Student: An arginine on a target loop meets several binder side chains at once. What are the two proteins?

Tutor: The target is an MH1 domain-containing protein from Euteleostomi, and the binder is a nanobody. All structures and binding effects here are computed, not measured.

Student: The target sequence is: LRNMSSILPFTPPVVKRLLGWKKSQNGQEEKWCEKAVKSLVKKLKKTGQLDELEKAITTQNCNTKCVTIPRSLDGRLQVSHRKGLPHVIYCRLWRWPDLHSHHELRAIETCEYAFNLKKDEVCVNPYHYQRVETHSVHNKLLQKHTLYCSIFKLGFRVCALIRL

The starting nanobody is: EVQLLESGGGLVQPGGSLRLSCAASGRTFSTYTMAWFRQAPGKERELVSEIDPRGNTDYADSVKGRFTISRDNSKNTLYLQMNSLKPEDTAVYYCNANNPFPPDGGDYWGQGTLVTVSS

A model of the two together, with the target as the first chain:
């Protein structure tokens, strides 16, 4: 433990702030989550998009700009020794820790770099995606919720839960 | 110790069919997205098809309607049914198991099975 304090890596303040918003409560993989956020911050500093990401996360607002990273040939992003789809990784980190695959995500209509558009960059703004369920009874309720978000725009609380 | 082992490759004439299998040993991959990739000589490896833990599938445009991915979690086995094969499908086909998320995450690859479509 003494060795760890003498070699603890510096964590930039913006990385600490963004990690403070993550939805995962499990500390066992905290180091991997830190690497995922560090990797994204490094990429977004190069393109000047970091402020927009922080704005989206802290305001939880879908009326923010796309936040994009280059798309790899297989669409996957490597973080440490794990690979996953970038929008799924960051949506899971900041919105839905139980997210399983990209089939549970639907991009908002204004997202110009949504993953399914297959452009040379991919949007990783978590508030440009909505969670949906496929092939289940719950899809009817979630489809209504998604439709209301498309029609009434704005208001994350309204988008997340419509009382019926 | 984890291994993915592909089988079912071979030489086939255009228009023919093959069924690829990928047996996983050392652990179960029921929570993994399973996928087939292929690499032709001199080209980059490309995604052919994938199937998530709930059975949702994706296909490359070049194989839609001809290839069918499936999985049998009780046998820890992934399949690719390849119909109406074309010379352009000639490649080494790789099995992939991927789950980026803790605690059981990992990215595993097989060694590949060769498919040759030629007269």
């Amino acid at each position: 433990l003494r060795n760890m304090s003498s070699i603890l890596p510096f964590t930039p303040p913006v990385v600490k702030r963004l990690l403070g918003w993550k939805k995962s409560q499990n500390g066992q993989e905290e180091k991997w989550c830190e690497k995922a956020v560090k990797s994204l911050v490094k990429k977004l500093k190069k393109t000047g998009q970091l402020d927009e990401l922080e704005k989206a996360i802290t305001t939880q607002n879908c009326n923010t700009k796309c936040v994009t990273i280059p798309r790899s040939l297989d669409g996957r992003l490597q973080v440490s020794h794990r690979k996953g789809l970038p929008h799924v990784i960051y949506c899971r980190l900041w919105r839905w820790p139980d997210l399983h695959s990209h089939h549970e995500l639907r991009a908002i209509e204004t997202c110009e770099y949504a993953f399914n558009l297959k452009k040379d960059e991919v949007c990783v703004n978590p508030y440009h995606y909505q969670r949906v369920e496929t092939h289940s009874v719950h899809n009817k309720l979630l489809q209504k919720h998604t439709l209301y978000c498309s029609i009434f725009k704005l208001g994350f609380r309204v988008c997340a839960l419509i009382r019926l | 110790e984890v291994q993915l082992l592909e089988s079912g490759g071979g030489l086939v004439q255009p228009g023919g069919s093959l069924r690829l299998s990928c047996a996983a040993s050392g652990r179960t991959f029921s929570t993994y997205t399973m996928a087939w990739f292929r690499q032709a000589p001199g080209k980059e490896r490309e995604l052919v098809s994938e199937i998530d833990p709930r059975g949702n599938t994706d296909y490359a445009d070049s194989v839609k309607g001809r290839f069918t991915i499936s999985r049998d979690n009780s046998k820890n086995t992934l399949y690719l049914q390849m119909n109406s094969l074309k010379p352009e499908d000639t490649a080494v086909y790789y099995c992939n198991a991927n789950n980026p998320f803790p605690p059981d995450g990992g990215d595993y690859w097989g060694q590949g099975t060769l498919v040759t479509v030629s007269s």

How do they fit together?

Tutor: Numbering runs sequentially along each chain, without an antibody scheme. That arginine, target Arg76, meets binder Phe37, Glu50, Asn96 and Asn98. The binder's CDR2 loop lies against target Ser101, His102 and His103, while CDR3 reaches the target strand from Arg82 to Gly84 and nearby helices.

Student: What do glutamate in place of Arg54 and valine in place of Pro100 do to the binder's affinity?

Tutor: They reduce predicted affinity. In CDR2, Arg54 grazes target His100 and Glu104, whereas glutamate holds no steady contact, perhaps repelled by Glu104. In CDR3, valine keeps proline's packing on target Lys83 and Gly84, adds Trp32, Arg82 and Ile89, and makes a backbone hydrogen bond to Arg82. Extra contacts need not mean a better design.

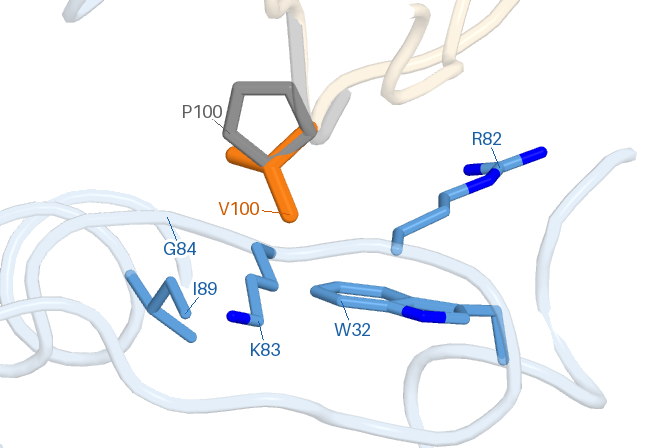
Valine in place of binder Pro100, with the old side chain gray, the new one orange, and target Trp32, Arg82, Lys83, Gly84 and Ile89 blue. Each close-up shows one of several predicted models, with close polar atoms joined by dashes; the text follows the consensus of the predictions, so the two can differ.

Student: Consider aspartate in place of Thr31 and glycine in place of Asp104. Do they raise, lower or preserve binding?

Tutor: They roughly preserve it in the prediction. Neither binder position, in CDR1 and CDR3 respectively, touches the target steadily before or after. Binder Arg54 gains a salt bridge to target Glu104 without evident benefit, and the starting design stays.

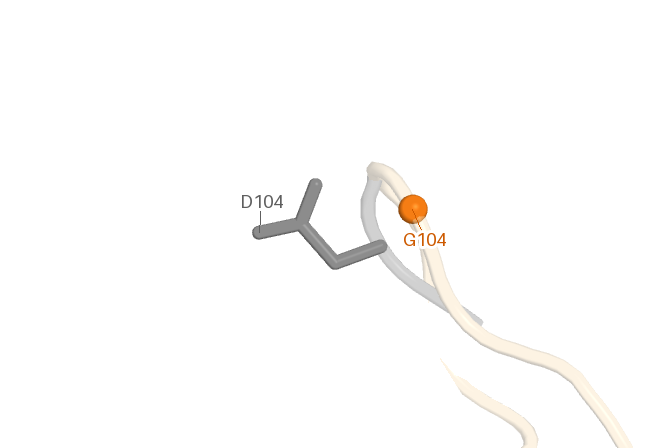
Glycine in place of binder Asp104, with no target residue near enough to draw.

Student: Does the design with glycine in place of Ala35 and tyrosine in place of Asn98 weaken or strengthen the association?

Tutor: It greatly weakens the predicted association, leaving no reliable model of the complex. Ala35 in CDR1 only brushes target Arg76, but Asn98 in CDR3 rests against it and hydrogen-bonds to the backbone of target Lys83. Tyrosine may be too bulky there, though glycine could also loosen the nanobody's fold.

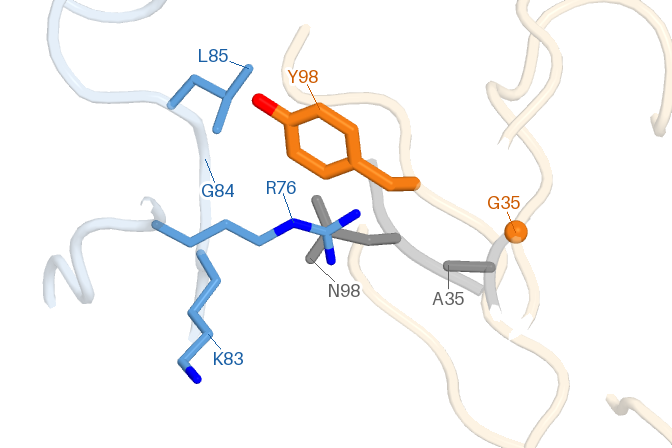
Tyrosine in place of binder Asn98 and glycine in place of Ala35, near target Arg76, Lys83, Gly84 and Leu85.

Student: Assume glutamate in place of both Asn96 and Phe101. Is binding predicted to drop?

Tutor: Yes, it is predicted to drop steeply, and the binder's placement becomes uncertain. In CDR3, Asn96 hydrogen-bonds to target Arg76, and Phe101 lies on the target helix bearing Val88, Ile89 and Arg92. Burying a charge on that largely greasy patch is probably costly, although either substitution could contribute.

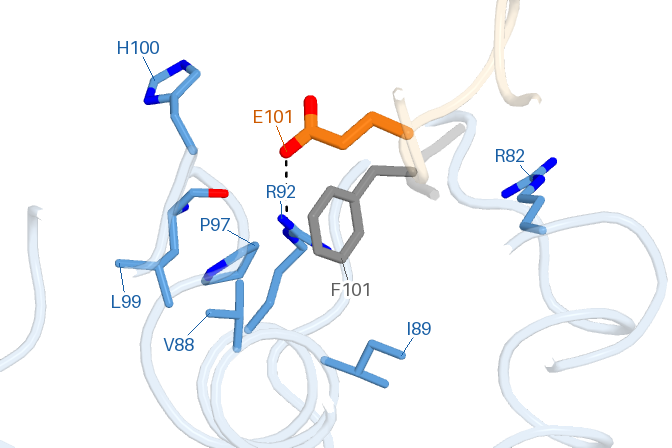
Glutamate in place of binder Phe101, near target Val88, Ile89 and Arg92.

Student: Is lysine in place of Arg54, with glutamine in place of Phe101, favourable or unfavourable?

Tutor: Unfavourable for predicted binding, with no trustworthy structure to inspect. Lysine retains the charge at a position that scarcely meets the target, so suspicion falls on trading the phenyl ring against the target helix for a polar amide.

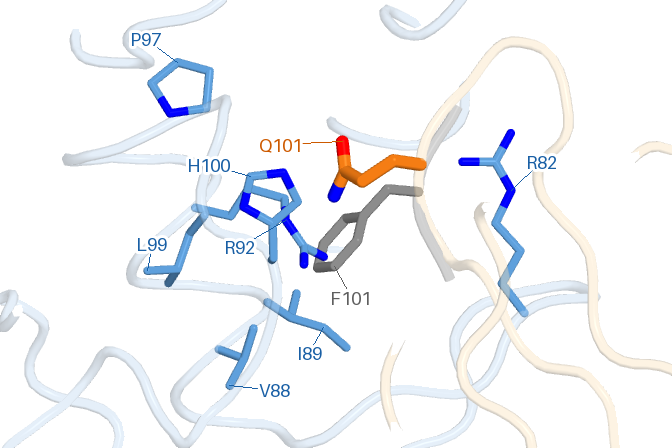
Glutamine in place of binder Phe101, near target Val88, Ile89 and Arg92.

Student: Would serine in place of Phe101, alone, hurt the binder's grip?

Tutor: Yes, predicted binding weakens greatly, and no convincing arrangement emerges. This isolates the position. A small, polar serine presumably cannot cover target Val88, Ile89 and the aliphatic stem of Arg92 as the ring does.

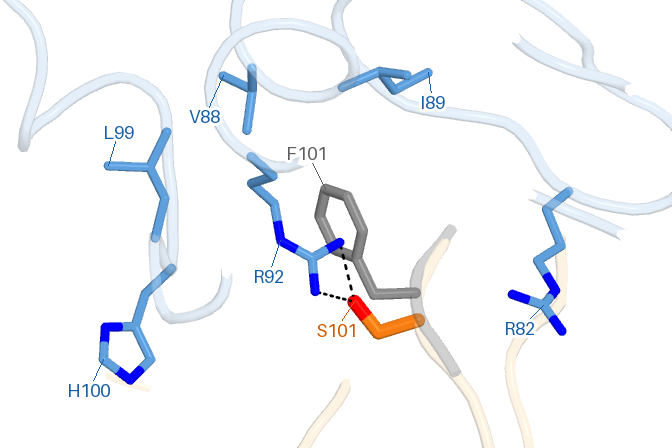
Serine in place of binder Phe101, near target Val88, Ile89 and Arg92.

Student: What does aspartate in place of Asn98 do to affinity?

Tutor: It sharply reduces predicted affinity, and the new contacts are uncertain. Aspartate is about the same size as asparagine but lacks its hydrogen-bond donor, which the backbone of target Lys83 may need. A negative charge near target Arg76 apparently does not compensate.

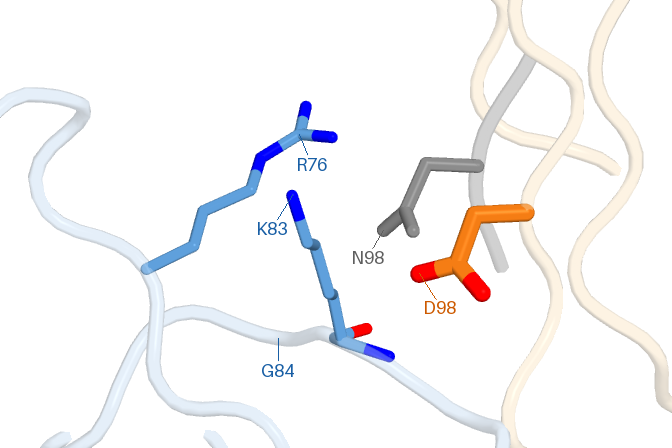
Aspartate in place of binder Asn98, near target Arg76, Lys83 and Gly84.

Student: Consider glutamine in place of Glu50 and alanine in place of Asp107. Do they raise, lower or preserve binding?

Tutor: They lower computed binding greatly, leaving no dependable pose. Glu50 in CDR2 forms a salt bridge with target Arg76 and a hydrogen bond with His102, while Asp107 in CDR3 skims target Arg76 and Lys83. Removing both acids plausibly leaves this basic patch without a countercharge.

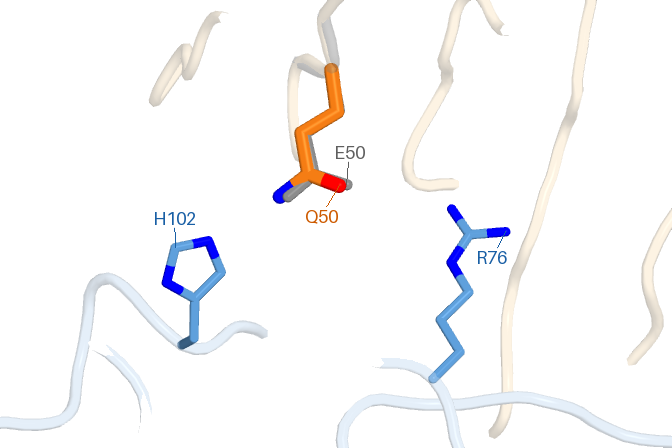
Glutamine in place of binder Glu50, laid onto the earlier design's pose beside target Arg76 and His102.

Student: Does serine in place of Thr57, with phenylalanine in place of Asn98, weaken or strengthen the association?

Tutor: It weakens the modelled association severely, and the binder cannot be placed with confidence. Thr57 in CDR2 hardly reaches target His103, so the likelier cause is phenylalanine, whose side chain cannot hydrogen-bond to target Lys83.

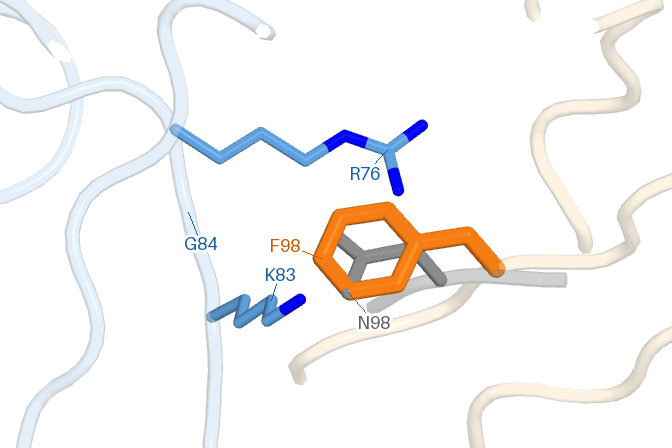
Phenylalanine in place of binder Asn98, near target Arg76, Lys83 and Gly84.

Student: Assume serine in place of Thr57 again, now with arginine in place of Asn98. Is binding predicted to drop?

Tutor: Yes, a large drop is predicted, again without a reliable structure. Arginine would bring bulk and positive charge beside target Arg76 and Lys83. Serine's share is unknown, but every replacement of binder Asn98 so far fits a need for a compact, neutral amide.

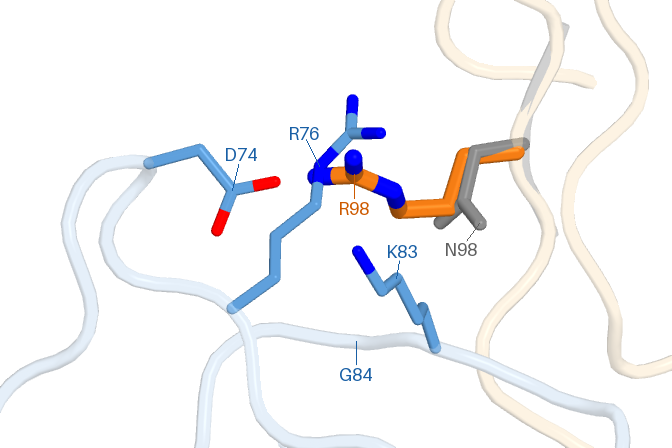
Arginine in place of binder Asn98, laid onto the earlier design's pose beside target Asp74, Arg76, Lys83 and Gly84.

Student: Is lysine in place of Pro100 favourable or unfavourable for binding?

Tutor: Strongly unfavourable in the prediction, with the docking left in doubt. Proline sits against target Lys83 and Gly84 and may stiffen CDR3. Lysine would lose that restraint and add positive charge near target Lys83 and Arg92.

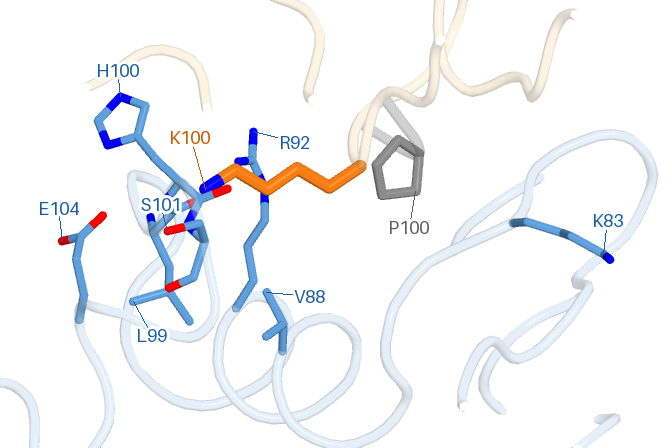
Lysine in place of binder Pro100, laid onto the earlier design's pose near target Lys83, Val88, Arg92 and His100.

Student: Would aspartate in place of Pro100 hurt the grip?

Tutor: Yes, it is expected to weaken binding, though less than lysine. Aspartate still touches target Gly84 and gains a salt bridge to Arg92 and a backbone hydrogen bond to Arg82. However, binder Phe101 loses target Val88 and Ile89, suggesting that proline helps position that ring.

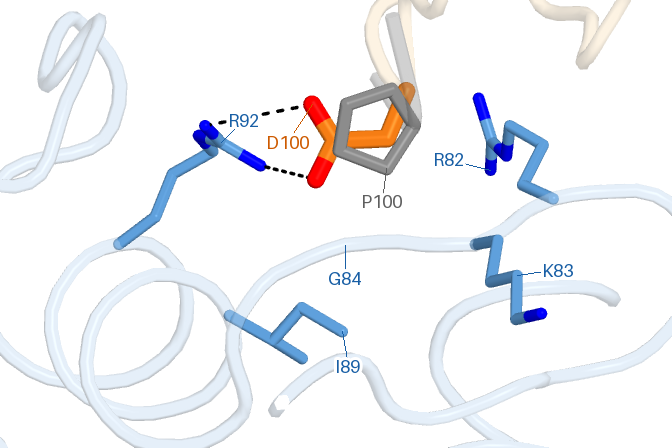
Aspartate in place of binder Pro100, near target Arg82, Gly84 and Arg92.

Student: What do tyrosine in place of Arg54 and glycine in place of Asp104 do to affinity?

Tutor: They raise predicted affinity, and both carry forward in the best design so far. Tyrosine rests on target Glu104, which arginine only grazes. Glycine makes a backbone hydrogen bond to target Arg82 where aspartate has no steady contact, and binder Pro102 gains packing on target Trp32. Glycine's flexibility may help, but its earlier pairing looks neutral, and neither substitution is isolated.

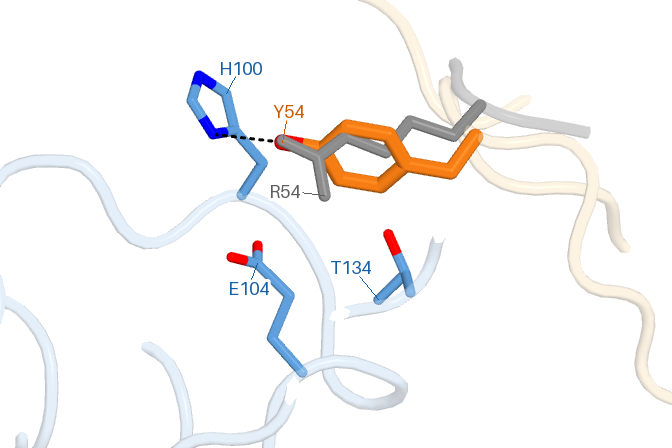
Tyrosine in place of binder Arg54, near target His100, Glu104 and Thr134.

Student: Consider tyrosine in place of both Phe101 and Pro102. Does that raise, lower or preserve binding?

Tutor: It lowers predicted binding against the best design so far. Binder Tyr101 keeps target Val88, Ile89 and Arg92 and adds hydrogen bonds, while binder Tyr102 trades packing on target Glu29, Trp32 and Arg82 for His100 and a backbone bond to Arg82. Both positions lose target Trp32, and binder Gly104 loses its hydrogen bond, suggesting that CDR3 shifts to a poorer fit.

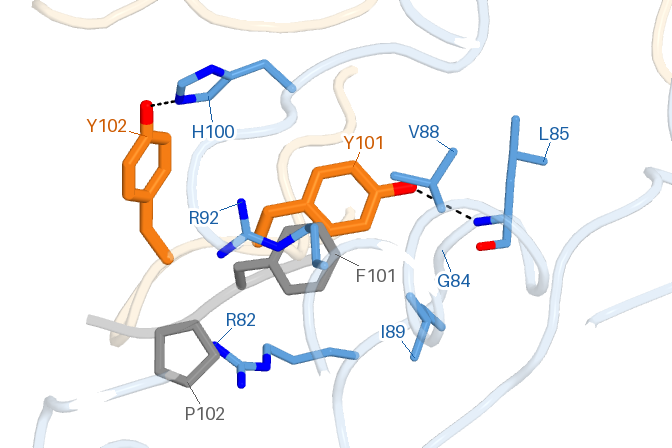
Tyrosines in place of binder Phe101 and Pro102, near target Arg82, Val88, Ile89, Arg92 and His100.

Student: Does leucine in place of Tyr54 weaken or strengthen the association?

Tutor: It weakens it, as modelled. Leucine leans on target His100 instead of Glu104, and binder Asn56 gains contact with target Thr134. Hydrophobicity alone seems insufficient; tyrosine's flat ring and polar tip may suit this polar surface better.

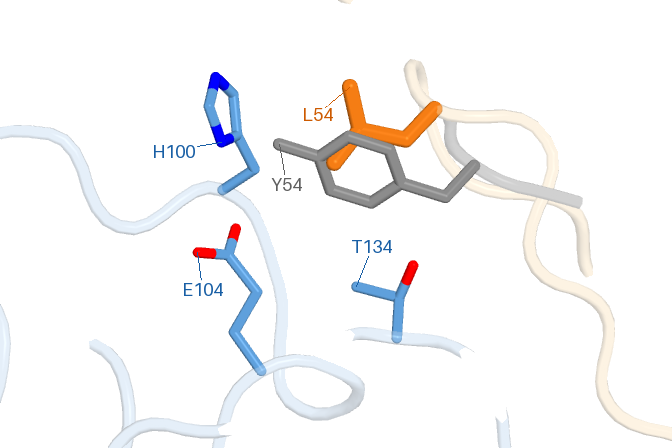
Leucine in place of binder Tyr54, near target His100, Glu104 and Thr134.

Student: Assume arginine in place of both Pro103 and Gly106. Is binding predicted to drop?

Tutor: Yes, it is predicted to fall a long way, with no credible pose. In CDR3, Pro103 lightly touches target Asn26 and Gln28, and Gly106 brushes target Arg82. Such faint contacts do not explain the loss; altered loop shape or repulsion from Arg82 might.

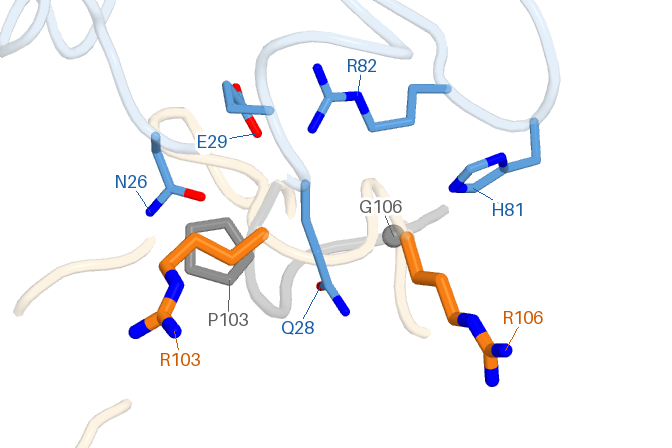
Arginines in place of binder Pro103 and Gly106, near target Asn26, Gln28, Glu29 and Arg82.

Student: Is arginine in place of Pro53 favourable or unfavourable for binding?

Tutor: Strongly favourable in the prediction, so it is kept. This CDR2 proline has no steady target contact, whereas arginine lies against target His100 and hydrogen-bonds to it. Its long reach and hydrogen-bond donors plausibly outweigh the bond lost between binder Glu50 and target His102.

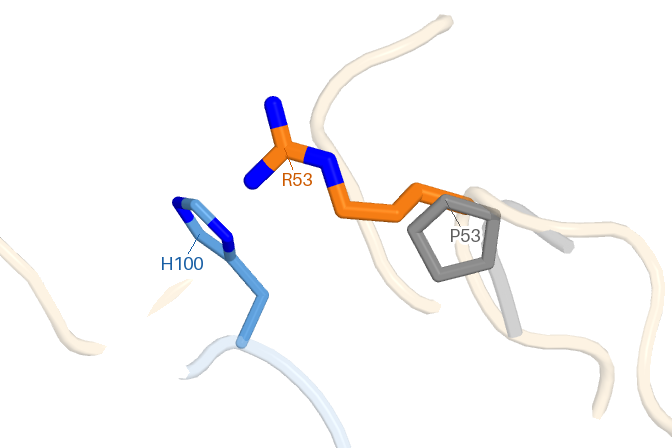
Arginine in place of binder Pro53, beside target His100.

Student: Which design is best overall?

Tutor: The one with arginine in place of Pro53, tyrosine in place of Arg54 and glycine in place of Asp104. It is predicted to bind far better than the start, with a confidently modelled interface. Its sequence is: EVQLLESGGGLVQPGGSLRLSCAASGRTFSTYTMAWFRQAPGKERELVSEIDRYGNTDYADSVKGRFTISRDNSKNTLYLQMNSLKPEDTAVYYCNANNPFPPGGGDYWGQGTLVTVSS

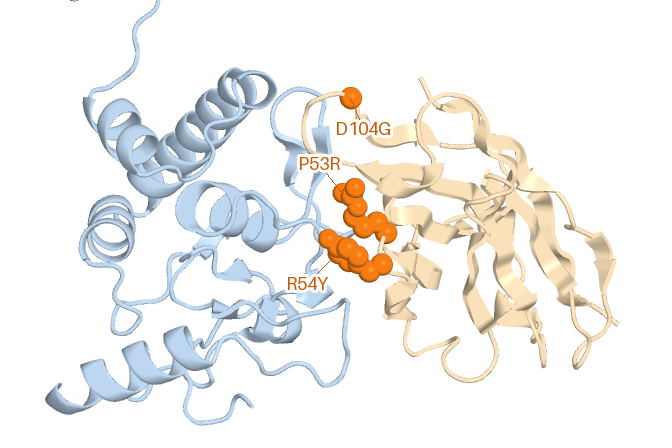
The whole final complex, with the target pale blue, the binder pale orange and side chains that differ from the start as orange spheres.

Student: What does this target want from a binder?

Tutor: In CDR3, the predictions favour a hydrophobic ring, Phe101, against target Trp32, Val88, Ile89 and Arg92, and a small amide, Asn98, between target Arg76 and the Lys83 backbone. They favour keeping the loop's prolines and glycines, probably for shape, with the backbones of Pro100 and Gly104 bonding to target Arg82.

Around target Arg76, the favoured design keeps binder Phe37, Asn96 and nearby acids; the salt bridge comes from Glu50 at the start and Asp107 at the end. In CDR2, it offers a long donor, Arg53, to target His100 and an aromatic Tyr54 to target Ser101, Glu104, Thr134 and His135. Binder Asp52 and Asp58 supply hydrogen bonds, though their importance is untested.

The predictions argue against polar replacements for binder Phe101, bulk or charge at Asn98, removing both acids near target Arg76, and adding positive charge to CDR3.